Side-chain swaps in a nanobody against ribosomal protein uL22

The target is uL22, a protein of the large ribosomal subunit. The site in question is mostly a face of beta strands, where hydrophobic and aromatic side chains sit among charged ones, with a loop and a bit of helix alongside.

Target sequence: MKAIAKYKYAKSSAQKIRLVANLIRNKSVYEANNILENSNKKSARLIKKLLNSAVANAKHNNKMKSEKLKVYSIFVDEGSRFKRIIPRAKGHADNILKRTSHITLVISD

Starting nanobody: QLQLVESGGGLVQAGGSMRLSCAASRNVDFVYMGWHRQAPGKQRELVAKIVIDDIDYADSVKGRFTISRDNTKNTVYLQMNSLKVEDTAVYYCAATARRTGETYWGQGTQVTVSS

This is the structural model for those sequences.
């Protein structure tokens, strides 16, 4: 039995998020929480929030026991980019593109 | 090494139907299989996806397009009905390996809907 949680439009690059995601793939939820707790990275905080949501979904929707849960899969897709405008002198403005990411987490018993 | 190969694209009249196929070159446990499209001058957009048993569609194609997969052949399909001119795009398949989290993309297949 599996539960899915998604985090769309995270304001961080897919490469940064994958570094943390790869650490918890195939781990128990217990091990994954320990790894995430011991990291100072923004990506770890994002993924921890997502893991908590997935565990809550598993318990609420599927009556799964949290002590039996594993990270079945986690993967990161590149999302839409959004424009940021940087003011410049002489009335000109530059555009830069900021990356977003979509994170999908699947847990199973 | 792993390749996704799309087939089934081409020219079709508006209101018509078309089926796209995407097959993986070897047997891999995919957690995600899906279809994206890119029209000229636009960003690539999701069309339909399967994550395990969870199917999701873009609003613009709901009720007209159906995604399905054949796990025994590592193949994903997109049945496109009631096609519109705005469905004209290059269609790409994508799949994500469960064990590694790596996403693979096909080369794309052109779908052109004429009025």
């Amino acid at each position: 039995m599996k539960a899915i949680a998604k985090y769309k439009y995270a304001k961080s690059s897919a490469q940064k998020i994958r570094l943390v995601a790869n650490l918890i793939r195939n781990k128990s939820v217990y091990e994954a929480n320990n790894i995430l707790e011991n990291s100072n990275k923004k990506s770890a905080r994002l993924i921890k929030k997502l893991l908590n949501s997935a565990v809550a979904n598993a318990k609420h929707n599927n009556k799964m026991k949290s002590e039996k849960l594993k990270v079945y899969s986690i993967f990161v897709d590149e999302g839409s980019r959004f424009k940021r405008i940087i003011p410049r002198a002489k009335g000109h403005a530059d555009n830069i593109l900021k990356r977003t990411s979509h994170i999908t987490l699947v847990i199973s018993d | 090494q792993l390749q996704l190969v799309e087939s089934g694209g081409g020219l079709v009249q508006a209101g018509g139907s078309m089926r796209l196929s995407c097959a993986a070159s070897r047997n891999v446990d995919f957690v995600y299989m899906g279809w994206h499209r890119q029209a000229p001058g636009k960003q690539r957009e999701l069309v339909a996806k399967i994550v395990i048993d969870d199917i999701d569609y873009a609003d613009s194609v709901k009720g007209r397009f159906t995604i399905s997969r054949d796990n025994t052949k590592n193949t994903v399909y997109l049945q496109m009905n009631s096609l519109k001119v705005e469905d004209t795009a290059v269609y790409y398949c994508a799949a994500t390996a469960r064990r590694t989290g790596e996403t693979y993309w096909g080369q794309g297949t052109q779908v052109t809907v004429s009025s």

Nothing here has been measured at the bench: the structures and the effects on binding are all computed. Numbering runs sequentially along each chain, not by an antibody scheme. Each variant is built on and compared with the template, meaning the best design so far, which at first is the starting nanobody.

The first swap is T100V in CDR3, where the threonine makes a backbone hydrogen bond to the target's R25. T100V versus the template: weaker predicted binding. The variant has no reliable pose, so it is dropped. Valine is about the size of threonine and can make the same backbone bond, which suggests that the side-chain hydroxyl matters, perhaps for the shape of the loop.

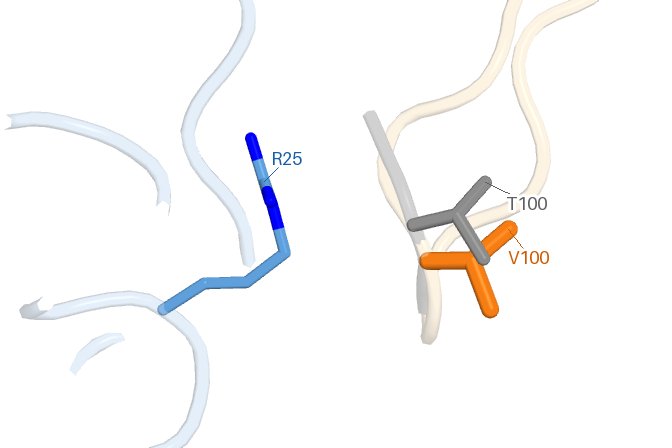
T100V beside the target's R25, with the old side chain in gray, the new one in orange and the target in blue. Throughout, dashed lines are the polar contacts of just the one model drawn; a bond that most other predictions lack is treated as absent in the text.

Next is V31N in CDR1. This valine rests against the target's S73 and F75. Predicted binding after V31N is about on par with that of the template, so valine stays. The asparagine hydrogen-bonds to S73 and the pose shifts. The binder's K49 leaves the target's K6 for a salt bridge with D77, and its R98 packs against S73, but the backbone hydrogen bonds from R98 to S73 and from T100 to R25 are lost. The gains and losses appear to cancel.

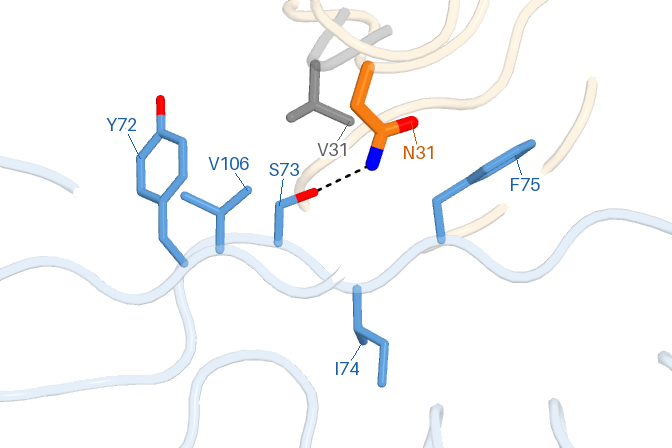
V31N with target residues Y72, S73, I74, F75 and V106.

I52W changes a CDR2 isoleucine that lies against the target's K2 and V106. Following I52W, the complex is predicted to be far less stable. No dependable binding geometry emerges. A plausible reading is that the large, rigid indole cannot fit where the compact isoleucine sits.

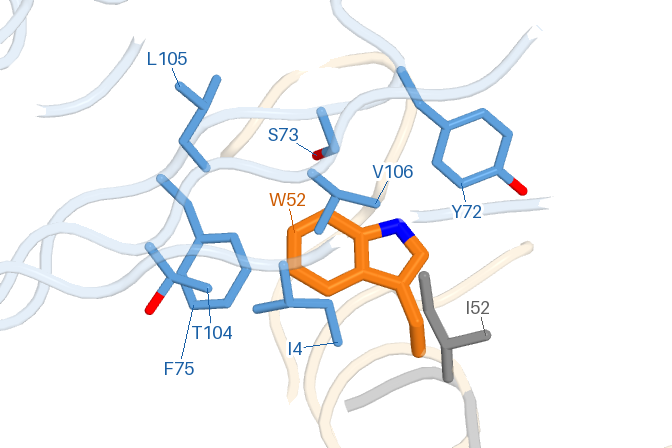
I52W laid onto the template's pose, among target residues including I4, Y72, F75 and V106.

T100Y returns to the CDR3 threonine with the backbone bond to the target's R25. What happens to modelled binding with T100Y is that it goes down sharply. The nanobody cannot be placed with any certainty. Tyrosine has a hydroxyl too, but at the far end of a ring, so together with the valine result this hints that the position suits something both small and polar.

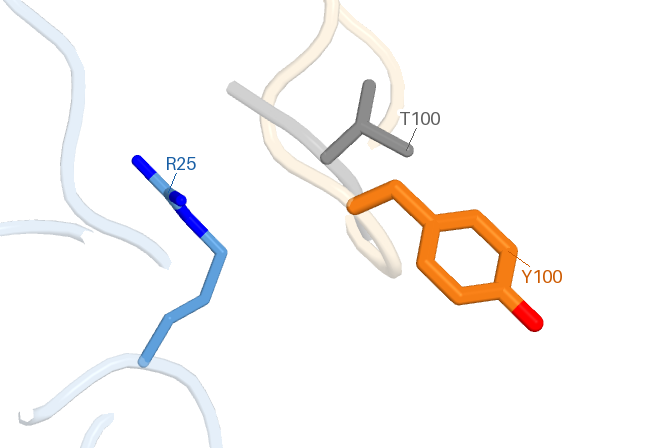
T100Y next to the target's R25.

I52M puts methionine in place of the isoleucine that touches the target's K2 and V106. What I52M does, basically, is cut predicted binding by a lot. Its pose is unresolved. Methionine is hydrophobic and close to isoleucine in volume, so bulk alone is an unlikely explanation, and the branched shape may be what counts.

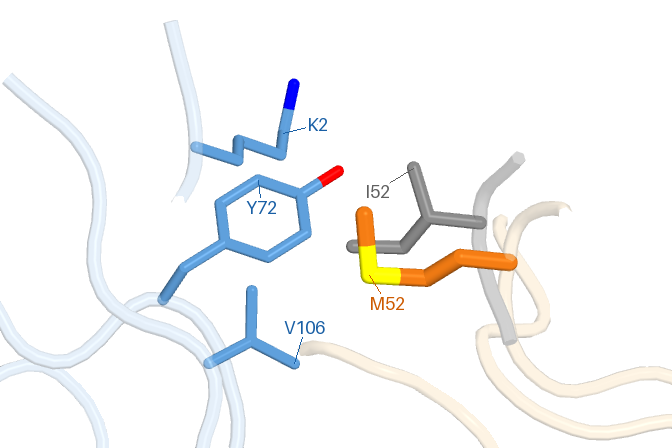
I52M with the target's K2, Y72 and V106.

Over in CDR1, Y32I replaces a tyrosine that leans on the target's F75. Y32I versus the template: much weaker in the prediction. There is no trustworthy pose to read contacts from. Being hydrophobic is evidently not enough here, and isoleucine's bulk close to the backbone may be awkward beside F75.

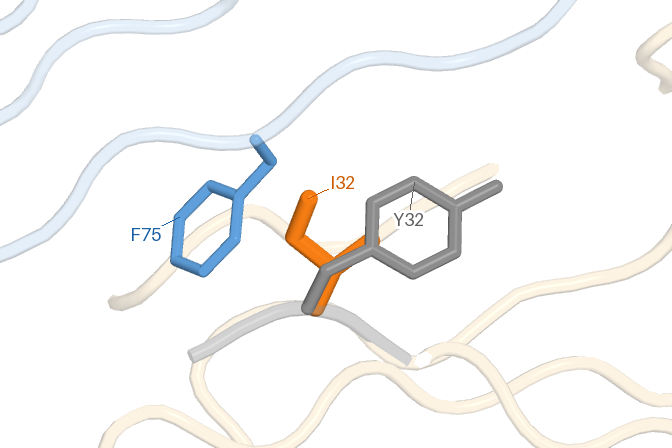
Y32I alongside the target's F75.

V51S alters a CDR2 valine that also sits against the target's F75. Computed binding after V51S is far worse than that of the template, with no well-defined complex. Serine is smaller and polar, so it probably gives up the nonpolar surface that valine presents to the ring.

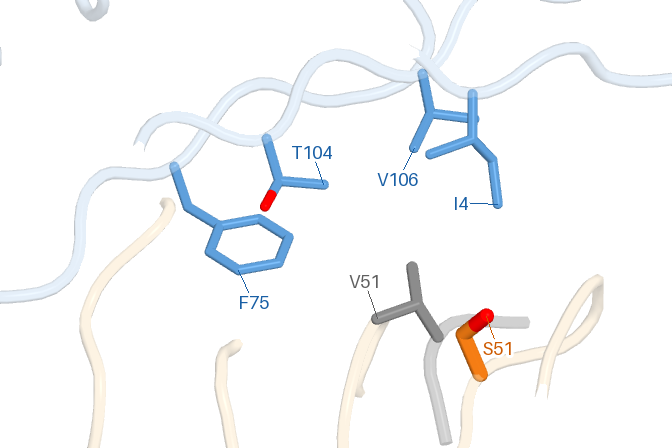
V51S superimposed on the template's pose, with the target's I4, F75, T104 and V106.

K49D reverses the charge of a CDR2 lysine that lies near another positive residue, the target's K6. Following K49D, the modelled complex is far less stable, and its arrangement is uncertain. Removing a repulsion looks helpful on paper, so that contact does not explain the result. One possibility is that aspartate is repelled by the target's D77, which K49 reaches in the V31N variant.

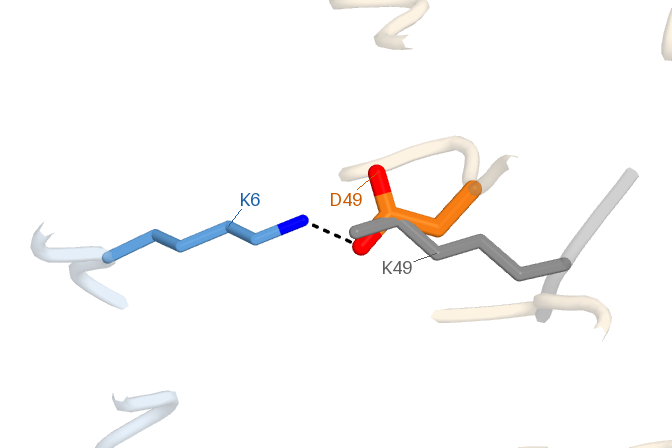
K49D near the target's K6.

V51T swaps the CDR2 valine on the target's F75 for a residue of nearly the same shape. With V51T, predicted binding goes down steeply, and no convincing pose is found. Threonine just trades a methyl for a hydroxyl. Since serine fares badly too, the likely lesson is that this spot needs to be nonpolar: burying a hydroxyl without a partner is costly.

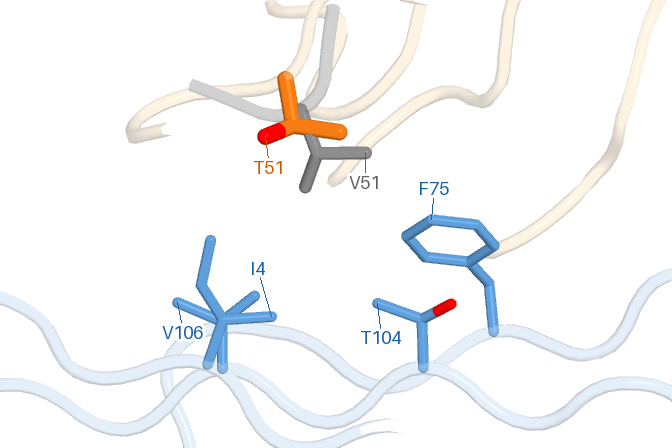
V51T placed on the template's pose, with target residues I4, F75, T104 and V106.

D54E lengthens a CDR2 aspartate that forms a salt bridge with the target's K6. What D54E does, basically, is boost predicted binding. The glutamate keeps the bridge, and the binder's I52 picks up a contact with the target's I4. The extra methylene may let the charges pair while the loop settles more comfortably on the strands. This variant becomes the template.

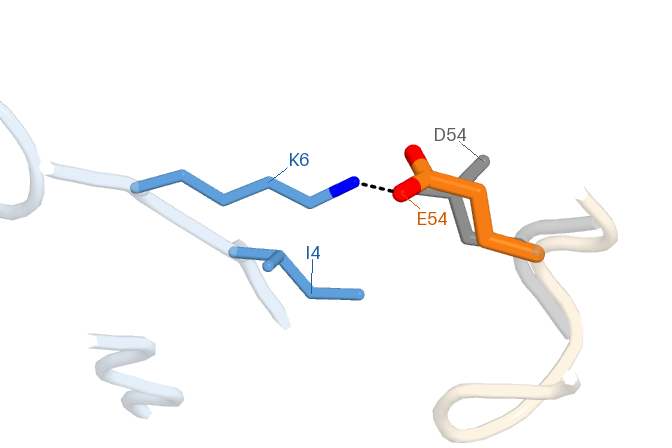
D54E with the target's I4 and K6.

G101S adds a side chain to a CDR3 glycine that only grazes the target's R25, I74 and F75. G101S versus the new template: far weaker computed binding. The variant finds no clear placement. Such light contacts do not account for so large a loss, but there may be no room for a side chain, or the loop may need backbone angles that only glycine adopts easily.

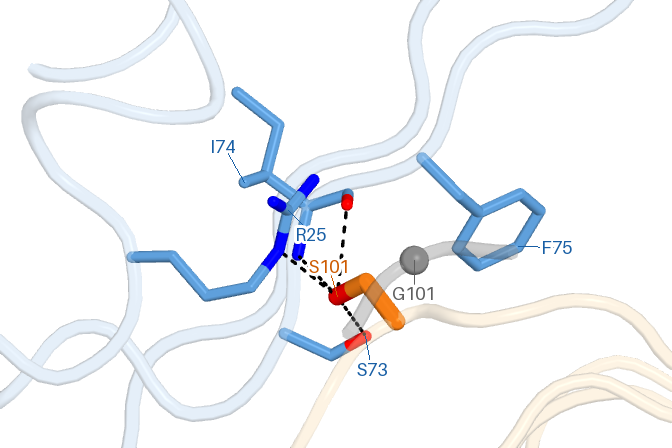
G101S among the target's R25, S73, I74 and F75.

Y32M exchanges the CDR1 tyrosine on the target's F75 for a flexible chain. Binding after Y32M is expected to be much worse than that of the template. The pose is too doubtful to interpret. As with isoleucine, a sizeable nonaromatic hydrophobe seems a poor match for this position, though the contacts do not show why.

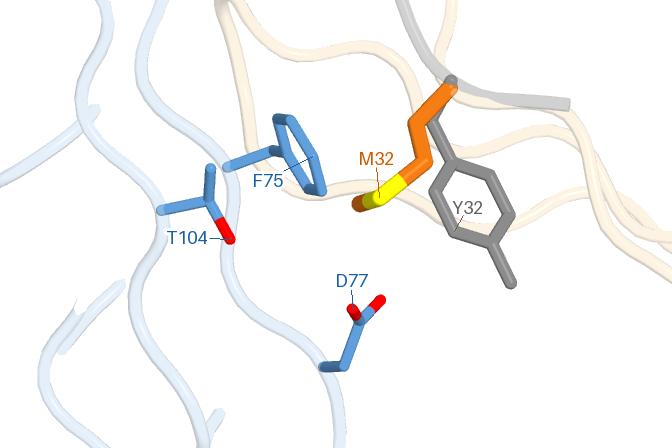
Y32M overlaid on the template's pose, with the target's F75, D77 and T104.

I52F brings a phenyl ring to the CDR2 isoleucine, which in the current template touches the target's K2, I4 and Y72. Following I52F, the complex is computed to be much less stable, and it lacks a credible geometry. With tryptophan, methionine and phenylalanine all losing heavily, the simplest inference is a snug fit around isoleucine's particular shape.

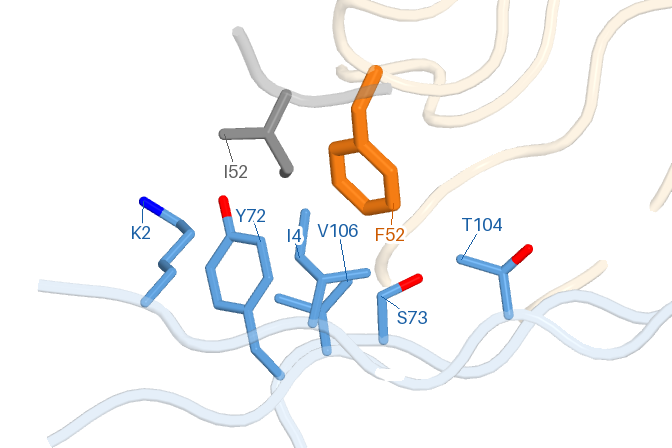
I52F surrounded by target residues including K2, I4, Y72 and V106.

T96I changes a CDR3 threonine that contacts the target's F75. What happens to predicted binding with T96I is that it goes up. Isoleucine still lies on F75, and presumably offers the ring a better, fully nonpolar surface. Elsewhere the binder's Y32 meets the target's D77, its Q43 hydrogen-bonds to the target's R81, and its R44 forms a salt bridge with the target's E78. The binder's K49 is no longer close to K6, while its V31 and I52 lose their contacts with S73 and K2, respectively. With so much adjusting, the benefit may not be purely local. T96I joins D54E in the template.

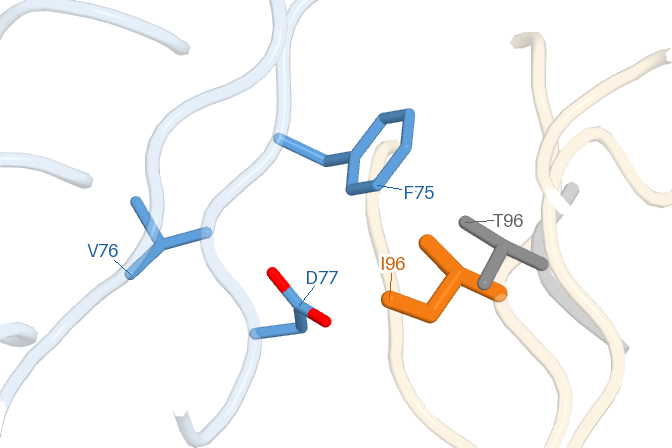
T96I with the target's F75, V76 and D77.

R98G removes the side chain of a CDR3 arginine. That residue lies along the target's Y72, hydrogen-bonds to the Y72 backbone and makes a backbone hydrogen bond to S73. What R98G does, basically, is greatly reduce modelled binding. Glycine hardly reaches Y72 or S73. The binder's D29 gains a hydrogen bond to Y72, and its R44 loses the bridge to the target's E78. Arginine's combination of packing and hydrogen bonding is probably hard to replace, and glycine may loosen the loop as well, so R98 stays.

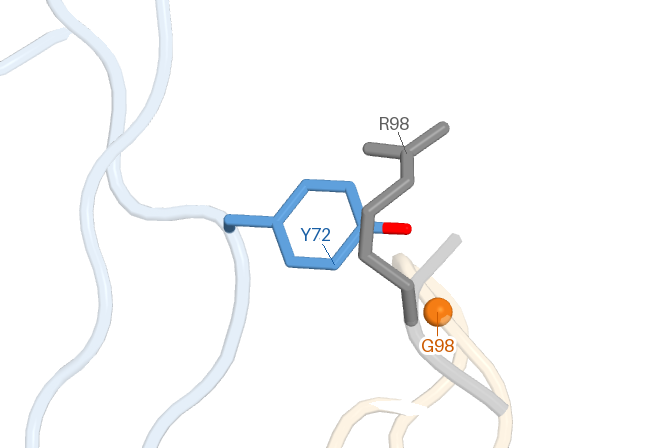
R98G at the target's Y72, with the template laid onto the variant's pose.

Y32S shrinks the CDR1 tyrosine, which now rests on the target's F75 and D77. Y32S versus the template: far stronger predicted binding. The serine only brushes F75. The binder's V31 regains the target's S73 and its I52 regains K2, while the links from Q43 to R81 and from R44 to E78 disappear. Serine's own contacts do not explain the gain. It may be that a small polar residue lets its neighbours close around F75 and is comfortable near D77, in a way that tyrosine, isoleucine and methionine are not. Bear in mind that the isoleucine and methionine variants lack T96I, so the comparison is imperfect. Y32S is kept.

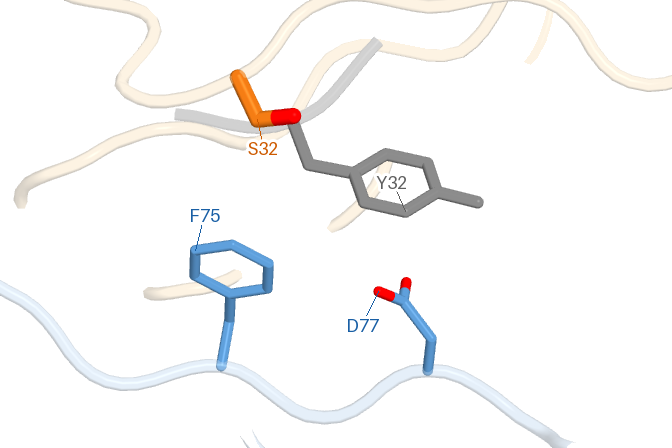
Y32S beside the target's F75 and D77.

The best design overall carries Y32S, D54E and T96I. It is predicted to bind far better than the starting nanobody, and its interface is modelled with confidence.

Final nanobody: QLQLVESGGGLVQAGGSMRLSCAASRNVDFVSMGWHRQAPGKQRELVAKIVIDEIDYADSVKGRFTISRDNTKNTVYLQMNSLKVEDTAVYYCAAIARRTGETYWGQGTQVTVSS

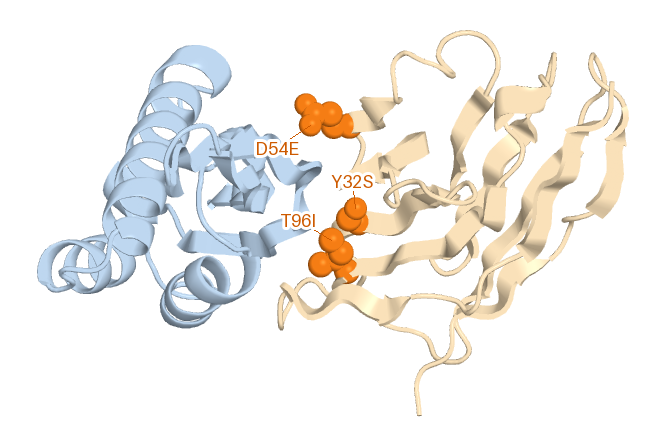
The whole final complex, with uL22 in pale blue, the nanobody in pale orange and the side chains from Y32S, D54E and T96I as orange spheres.

So what does this target want? The predictions favor a nonpolar cluster around its F75, supplied by the binder's V31, V51 and I96. Position 51 tolerates neither of the hydroxyl residues tried, and 96 does better with isoleucine than threonine, although 31 accepts asparagine with a shifted pose. Next to them, position 32 does best as a small serine, at least alongside I96. Position 52 favors isoleucine, which in the final complex fits against the target's K2 and V106.

Around that core, the predictions favor matched charges and hydrogen bonds. The binder's E54 and D56 both pair with the target's K6, with E54 also resting on I4, and the binder's K49 pairs with D77. In CDR3, R98 holds the target's Y72, S73 and N26, while R99 and T100 make backbone hydrogen bonds to N26 and R25, respectively. The changes to avoid, on this computed evidence, are aromatics or methionine at 52, polar residues at 51, isoleucine or methionine at 32, aspartate at 49, valine or tyrosine at 100, removing the arginine side chain at 98, and adding even a serine in place of the glycine at 101.